Engineer: The target is a winged helix-turn-helix transcriptional regulator from Planctomycetia: MKRKSKPKAACCPPPEDSPDLRPTEGPQADRELASFAKALGHVARVQIVRLLLRKNSCVCGGIVDELPLAQSTVSQHLKVLKQAGLVRGEIDGPRVCYCIEPRALRRLRALVGSL

The starting nanobody, numbered sequentially rather than by an antibody scheme: EVQLVESGGGLVQPGGSLRLSCAASGYTSSINAMGWYRQAPGKGREFVAAINWNDITYYADSVKGRFTISRDNSKNTVYLQMNSLRAEDTAVYYCAAGENLYSGPKYWGQGTQVTVSS

Computed backbone of the complex, before any changes:
């Protein structure tokens, strides 16, 4: 009995980006960086981000299997990452597909780079 | 399906104020950011302001210090307080909603006219 039948949806296609010209210093930038840092301030969420980056595409229904965490715990972490903008997700009936938001990751790197 | 309904547009003299509202309804569980764009006659639609559910805000340079975006506690309604209005602020203002501040708008409202006439 084989099952891994397919990753069907090309969810979260990477957008072609213009440069992000928003300032990396100042009160708004500081709040933005703090929001990202809070979202990454848990080992499980860093591991989720690394998993999604390694896949280099969307991940449907497999995140729980690749982490030593209960499904409800993984869902809570994904919500935190989604609300900060680091992760995108699409619910498709019984499946949920996730990927990294590359524009947010690039923005985070720029913000950290200006510390 | 998400529906966005704007209100609060109108005619105002330069230096005046207006407050726009946008209410989201329908299947909103994937929406974590909302904002405003505007389109003047003969021009493209331009970004004005956005806010996410962590209360991170962005503003176009042309409106910083004059406009303030906010949301209610339900996260289904956003507001744009527009102060010190100028003739160049005249446009149709569109509410937009999306998954986050970085992926761009997914849903659009029908627009509300703001006219600043000297």
């Amino acid at each position: 009995m084989k099952r891994k039948s397919k990753p069907k949806a090309a969810c979260c296609p990477p957008p072609e980006d213009s440069p992000d010209l928003r300032p990396t210093e100042g009160p708004q930038a500081d709040r933005e960086l703090a929001s990202f840092a809070k979202a990454l301030g848990h080992v499980a969420r860093v591991q989720i981000v690394r998993l999604l980056l390694r896949k280099n595409s969307c991940v449907c229904g497999g995140i729980v299997d690749e982490l030593p965490l209960a499904q409800s715990t993984v869902s809570q972490h994904l919500k935190v990452l989604k609300q900060a903008g680091l992760v995108r997700g699409e619910i498709d009936g019984p499946r949920v597909c996730y990927c990294i938001e590359p524009r947010a990751l690039r923005r985070l790197r720029a913000l950290v780079g200006s510390l | 399906e998400v529906q966005l309904v704007e209100s609060g547009g109108g005619l105002v003299q330069p230096g005046g104020s207006l407050r726009l509202s946008c209410a989201a309804s329908g299947y909103t569980s994937s929406i974590n950011a909302m904002g405003w764009y505007r389109q003047a006659p003969g021009k493209g639609r331009e970004f004005v302001a956005a806010i996410n559910w962590n209360d991170i805000t962005y503003y176009a340079d042309s409106v910083k210090g004059r406009f303030t975006i906010s949301r209610d506690n339900s996260k289904n309604t956003v507001y744009l307080q527009m102060n010190s209005l100028r003739a160049e602020d005249t446009a149709v203002y569109y509410c937009a909603a999306g998954e986050n501040l970085y992926s761009g708008p997914k849903y659009w409202g029908q627009g509300t006219q703001v006219t600043v006439s000297s």

Analyst: All structures and binding effects here are model predictions, and experiments might show otherwise.

Engineer: True or false: Y58->F + Y102->R would outperform the starting design, our incumbent.

Analyst: False, it is predicted to underperform badly. Binder Y58 in CDR2 hydrogen-bonds to target R22 and E32, which phenylalanine cannot do. Binder Y102 in CDR3 also bonds to E32 and lies against target F36, G85, E101, R103, A104 and R107. An arginine there might be repelled by the target's own, but the variant has no reliable pose, and neither mutation can be singled out.

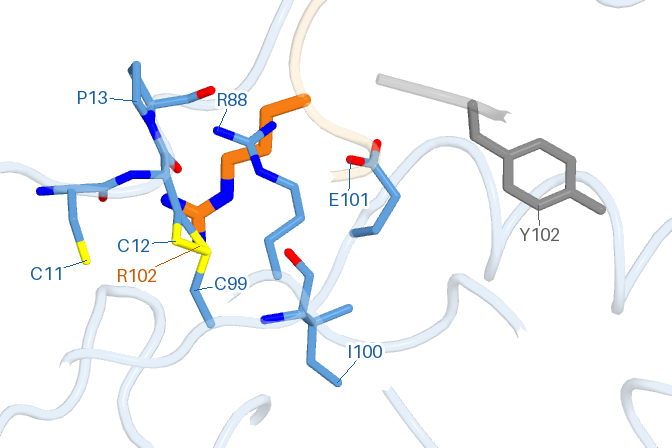
Y102->R overlaid on the incumbent's pose near target R88, C99 and E101, with the old side chain gray, the new one orange and target residues blue. Each close-up shows one of several predicted models, with close polar atoms joined by dashes; the discussion ignores those that don't recur across predictions.

Engineer: Does Y59->W + Y102->L make a better or a worse binder?

Analyst: A far worse one in the model, with no dependable placement. Binder Y59 only grazes target Q28, so I suspect position 102, where leucine lacks both the broad ring and the hydroxyl.

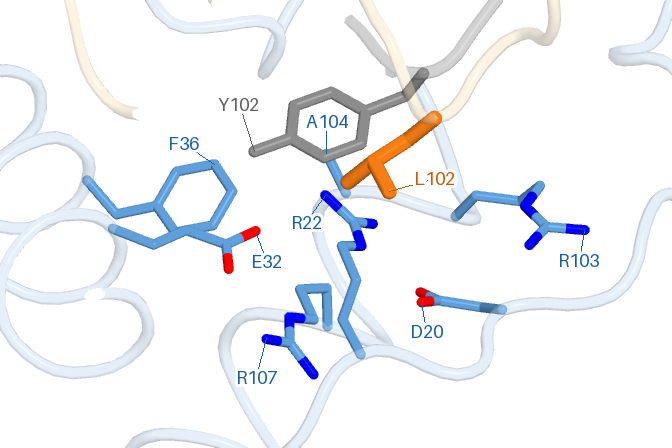
Y102->L with target R22, E32, F36 and R107.

Engineer: Would S103->R tighten or loosen the grip?

Analyst: Loosen it greatly, by prediction, leaving the pose uncertain. Binder S103 just brushes target R88, E101 and R103. A long cation probably fits poorly near those two arginines.

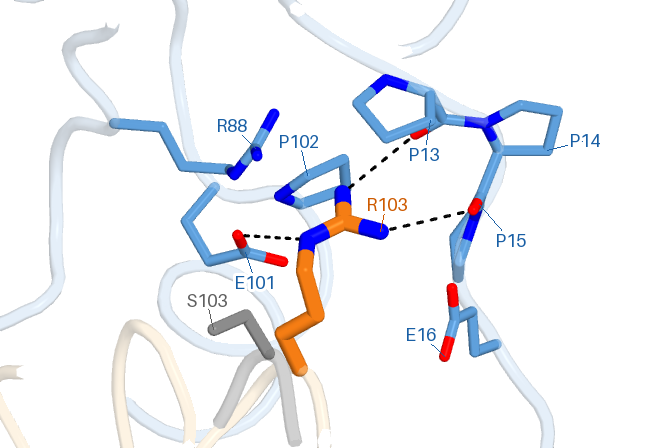
S103->R with target E16, R88 and E101.

Engineer: With N54->F + Y59->K, is binding tightened or loosened?

Analyst: Loosened, by the look of the prediction. Binder N54 hydrogen-bonds to target S35 and the Q83 backbone. Phenylalanine replaces that small amide with a bulky ring, while lysine adds charge near target Q28. Without a trustworthy pose, either could be responsible.

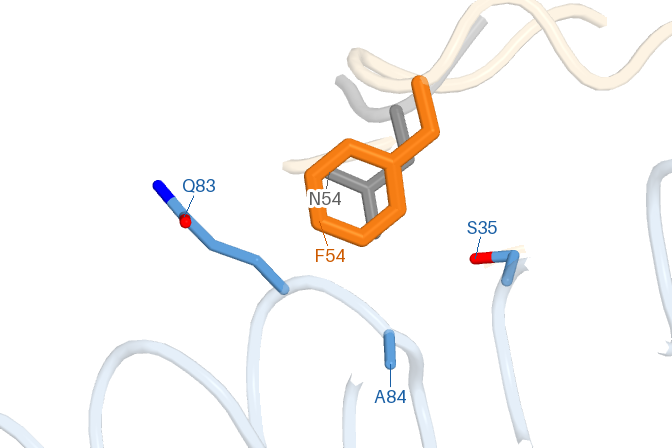
N54->F with target S35, Q83 and A84.

Engineer: Does Y102->D show enhanced affinity over the incumbent?

Analyst: No, predicted affinity is sharply diminished, and no convincing pose emerges. This step isolates binder Y102. Aspartate might seem to suit target R103 and R107, but it is presumably too short to replace the ring's packing, and it would repel target E32.

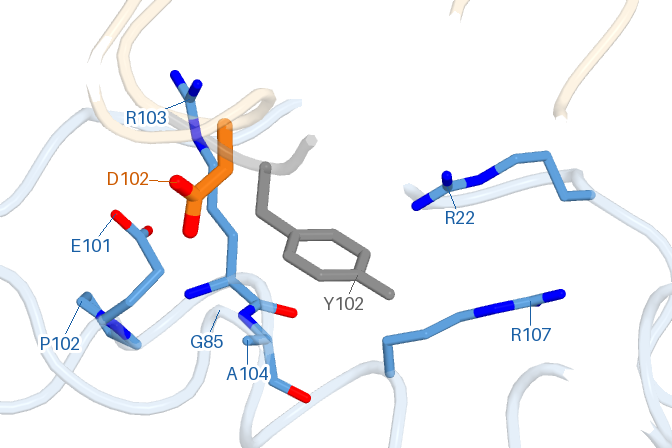
Y102->D overlaid on the incumbent's pose near target E101, R103 and R107.

Engineer: Does I56->V compromise recognition of the target?

Analyst: No, modelled recognition is about the same. Binder I56 rests on R31 and S35 of a target helix, and valine rests on E32 instead. One methyl group seems dispensable, but the incumbent stays.

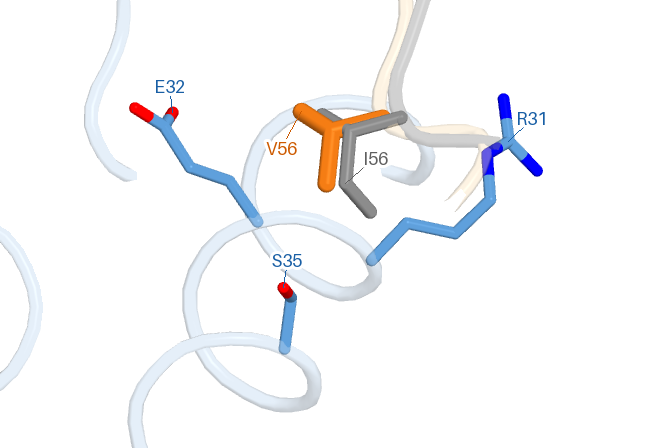
I56->V with target R31, E32 and S35.

Engineer: True or false: Y102->I + G104->A would beat the incumbent.

Analyst: False, it is expected to fall far behind, with no settled pose. Isoleucine cannot reproduce tyrosine's flat face or its bond to target E32. Alanine may also restrict the loop where binder G104 skims target R103, so the causes remain entangled.

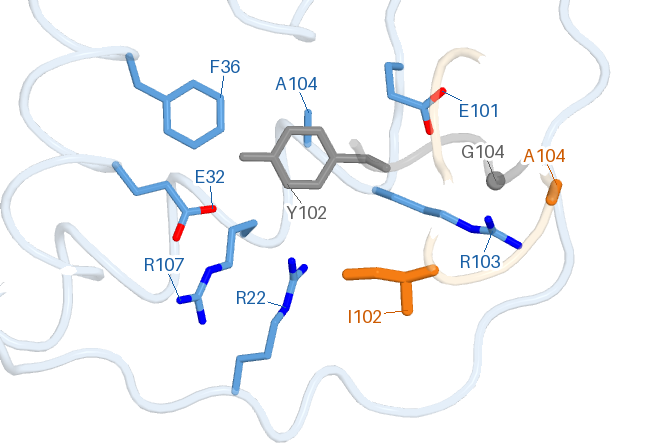
Y102->I + G104->A overlaid on the incumbent's pose near target E32, F36 and R103.

Engineer: Is the binder better or worse with N100->S + S103->A?

Analyst: Much worse, as computed. Binder N100 sits against target G85, and S103 lies near target E101. Shortening one and removing the other's hydroxyl may leave CDR3 less supported, though the pose is too uncertain to tell.

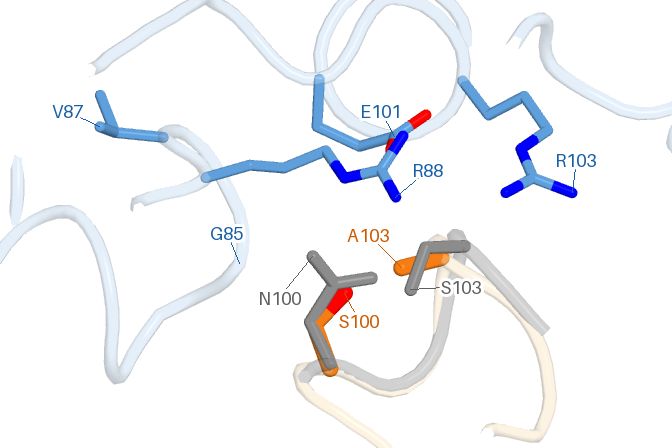
N100->S + S103->A with target G85, R88 and E101.

Engineer: Would N54->L + T57->H tighten or loosen the grip?

Analyst: Tighten it, the model says, so this becomes the incumbent. Binder L54 gives up the hydrogen bonds to target S35 and Q83 and nestles against A84. Binder H57 lightly touches target Q28, as threonine did, and now R31 too. Nonpolar packing may repay the lost bonds, but the gain belongs to the pair.

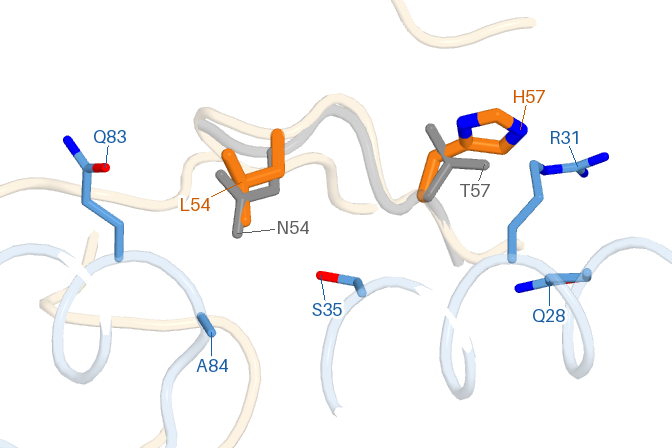
N54->L + T57->H with target Q28, R31, S35, Q83 and A84.

Engineer: With I56->F, is binding tightened or loosened?

Analyst: Loosened, it appears from the model. In the new incumbent, binder I56 contacts target R31, E32 and S35. Phenylalanine loses S35, and although the binder's Y59 backbone gains a hydrogen bond to target Q28, the ring seems to fit this helix less well than a compact aliphatic group.

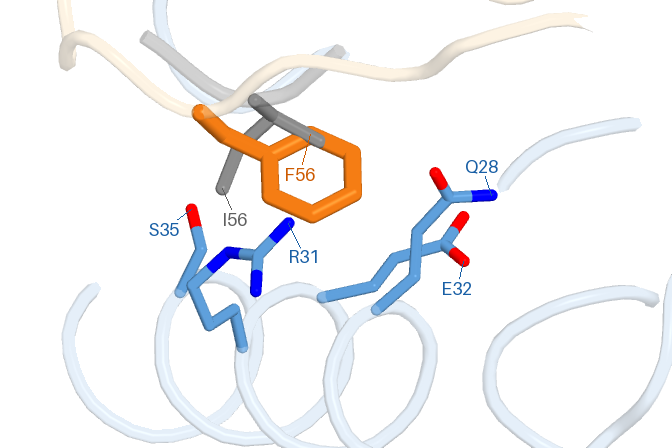
I56->F with target Q28, R31, E32 and S35.

Engineer: Does Y59->D + G104->P enhance affinity?

Analyst: Yes, predicted affinity is enhanced, and both carry forward. Binder D59 makes no lasting contact, and P104 only grazes target E16 and R103. Elsewhere, binder Y58 gains a hydrogen bond to target R107, and Y102 now leans on target R22. Proline may steady CDR3, but neither mutation is tested alone.

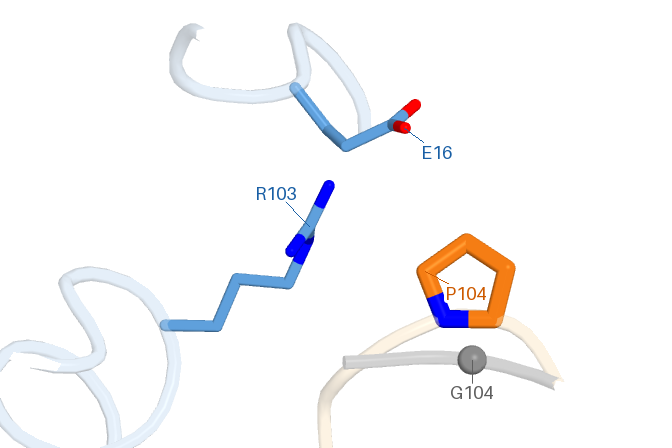
G104->P with target E16 and R103.

Engineer: Does W53->I compromise recognition?

Analyst: No, computed recognition improves, and I53 joins the incumbent. The tryptophan has no steady partner, whereas isoleucine packs against target Q83. The smaller, branched side chain apparently settles where the large ring does not.

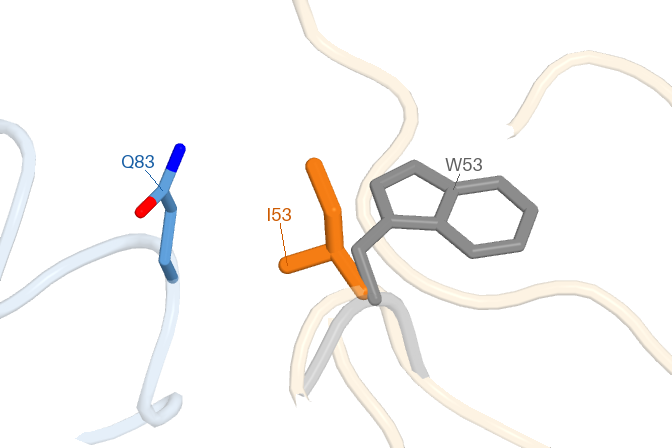
W53->I with target Q83.

Engineer: True or false: N100->K would outperform the incumbent.

Analyst: False, it is predicted to do far worse and has no credible pose. By now binder N100 both touches target G85 and hydrogen-bonds to E101. Lysine could in principle pair with that glutamate, but is probably too long for the spot.

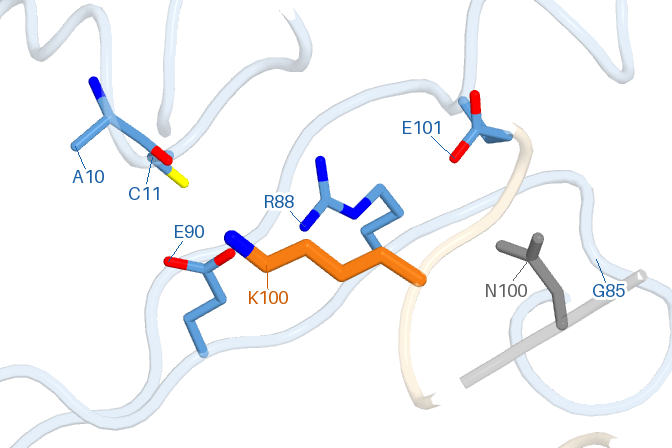
N100->K overlaid on the incumbent's pose near target G85, R88 and E101.

Engineer: Does S103->Q give a better or a worse binder?

Analyst: Neither; it stays comparable in the model, so serine remains. Binder S103 now hydrogen-bonds to target E101, and glutamine keeps that bond while adding some packing. Since a longer neutral side chain is tolerated, arginine's earlier trouble may lie in its charge.

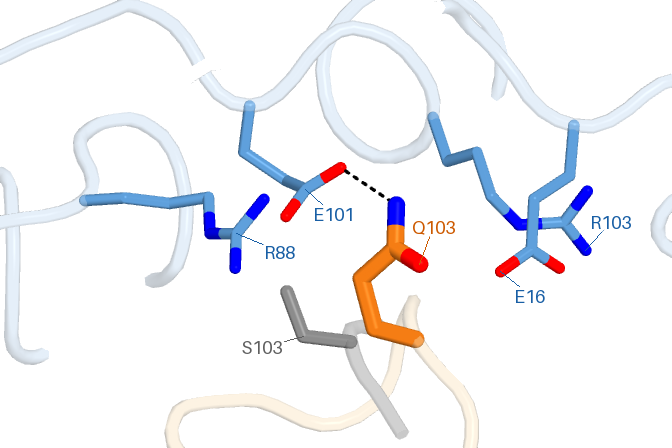
S103->Q with target R88, E101 and R103.

Engineer: Would N32->Y + E99->R tighten or loosen the grip?

Analyst: The prediction is a far looser grip. In CDR1, tyrosine keeps the asparagine's contact with target Q83. Binder E99, however, forms a salt bridge with target R88 and a hydrogen bond to the G89 backbone. Arginine loses both and puts like charge beside R88, despite pairing with target E90. Binder Y102 also slips off target G85. Charge reversal is the likelier cause, though it is not isolated.

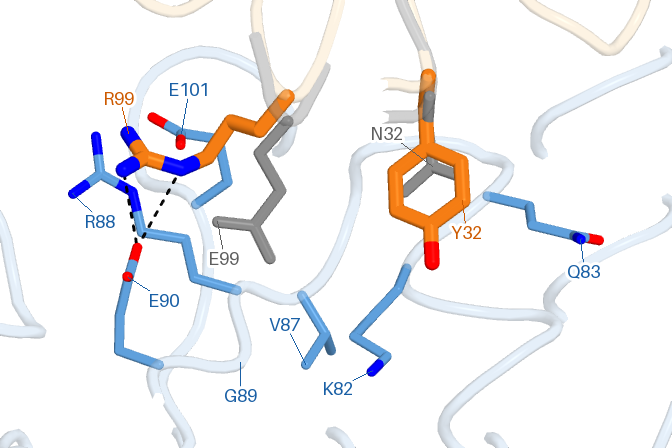
N32->Y + E99->R with target Q83, R88, G89 and E90.

Engineer: With Y102->L + S103->A, is binding tightened or loosened?

Analyst: Greatly loosened, going by the model. Binder L102 still meets target R103, A104 and R107, but loses F36, G85, E101 and the bond to E32. Binder A103 cannot keep serine's bond to target E101. The binder's N32 and N100 also lose packing, and its H57 loses a hydrogen bond to target Q28, suggesting that this loop helps seat the whole interface.

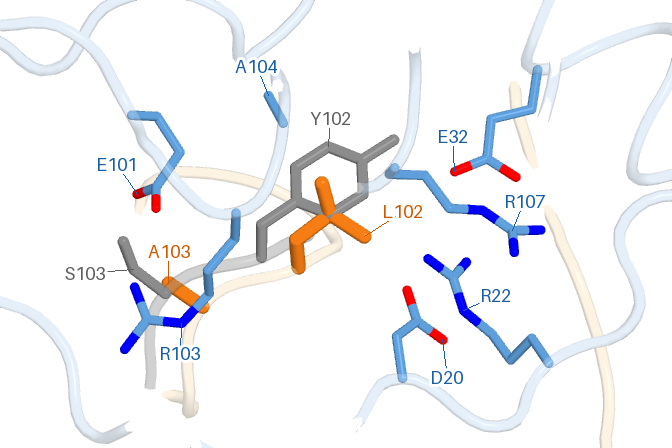
Y102->L + S103->A with target E32, E101, R103 and R107.

Engineer: Which design comes out best?

Analyst: The one carrying W53->I + N54->L + T57->H + Y59->D + G104->P, predicted to bind far better than the start, with a confidently modelled interface: EVQLVESGGGLVQPGGSLRLSCAASGYTSSINAMGWYRQAPGKGREFVAAINILDIHYDADSVKGRFTISRDNSKNTVYLQMNSLRAEDTAVYYCAAGENLYSPPKYWGQGTQVTVSS

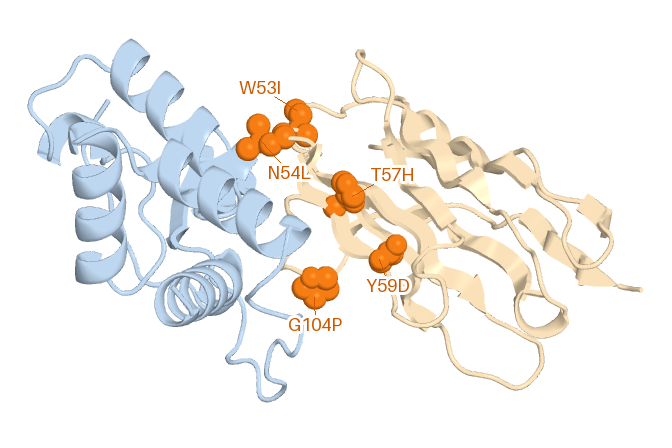
The final complex, with the target pale blue, the binder pale orange and side chains that differ from the start as orange spheres.

Engineer: What does this target want from a binder?

Analyst: In CDR3, the predictions favor tyrosine at 102, bonded to target E32 and spread across F36, G85 and the stretch from E101 to R107. Every variant replacing it fares far worse. Around it, they favor an acid at 99 facing target R88, and neutral hydrogen-bonding groups for target E101: asparagine at 100, serine or glutamine at 103.

In CDR2, they favor aliphatic side chains, with binder I53 and L54 against target Q83 and A84, and isoleucine or valine at 56 along the helix bearing target E32. Binder N32, H57 and Y58 complete the interface at target Q83, Q28 and R22 respectively. The binder's L54 and H57 are supported only as a pair, as are its D59 and P104.

They disfavor large rings at binder positions 53 and 56, and positive charge at 100, 103 and probably 99.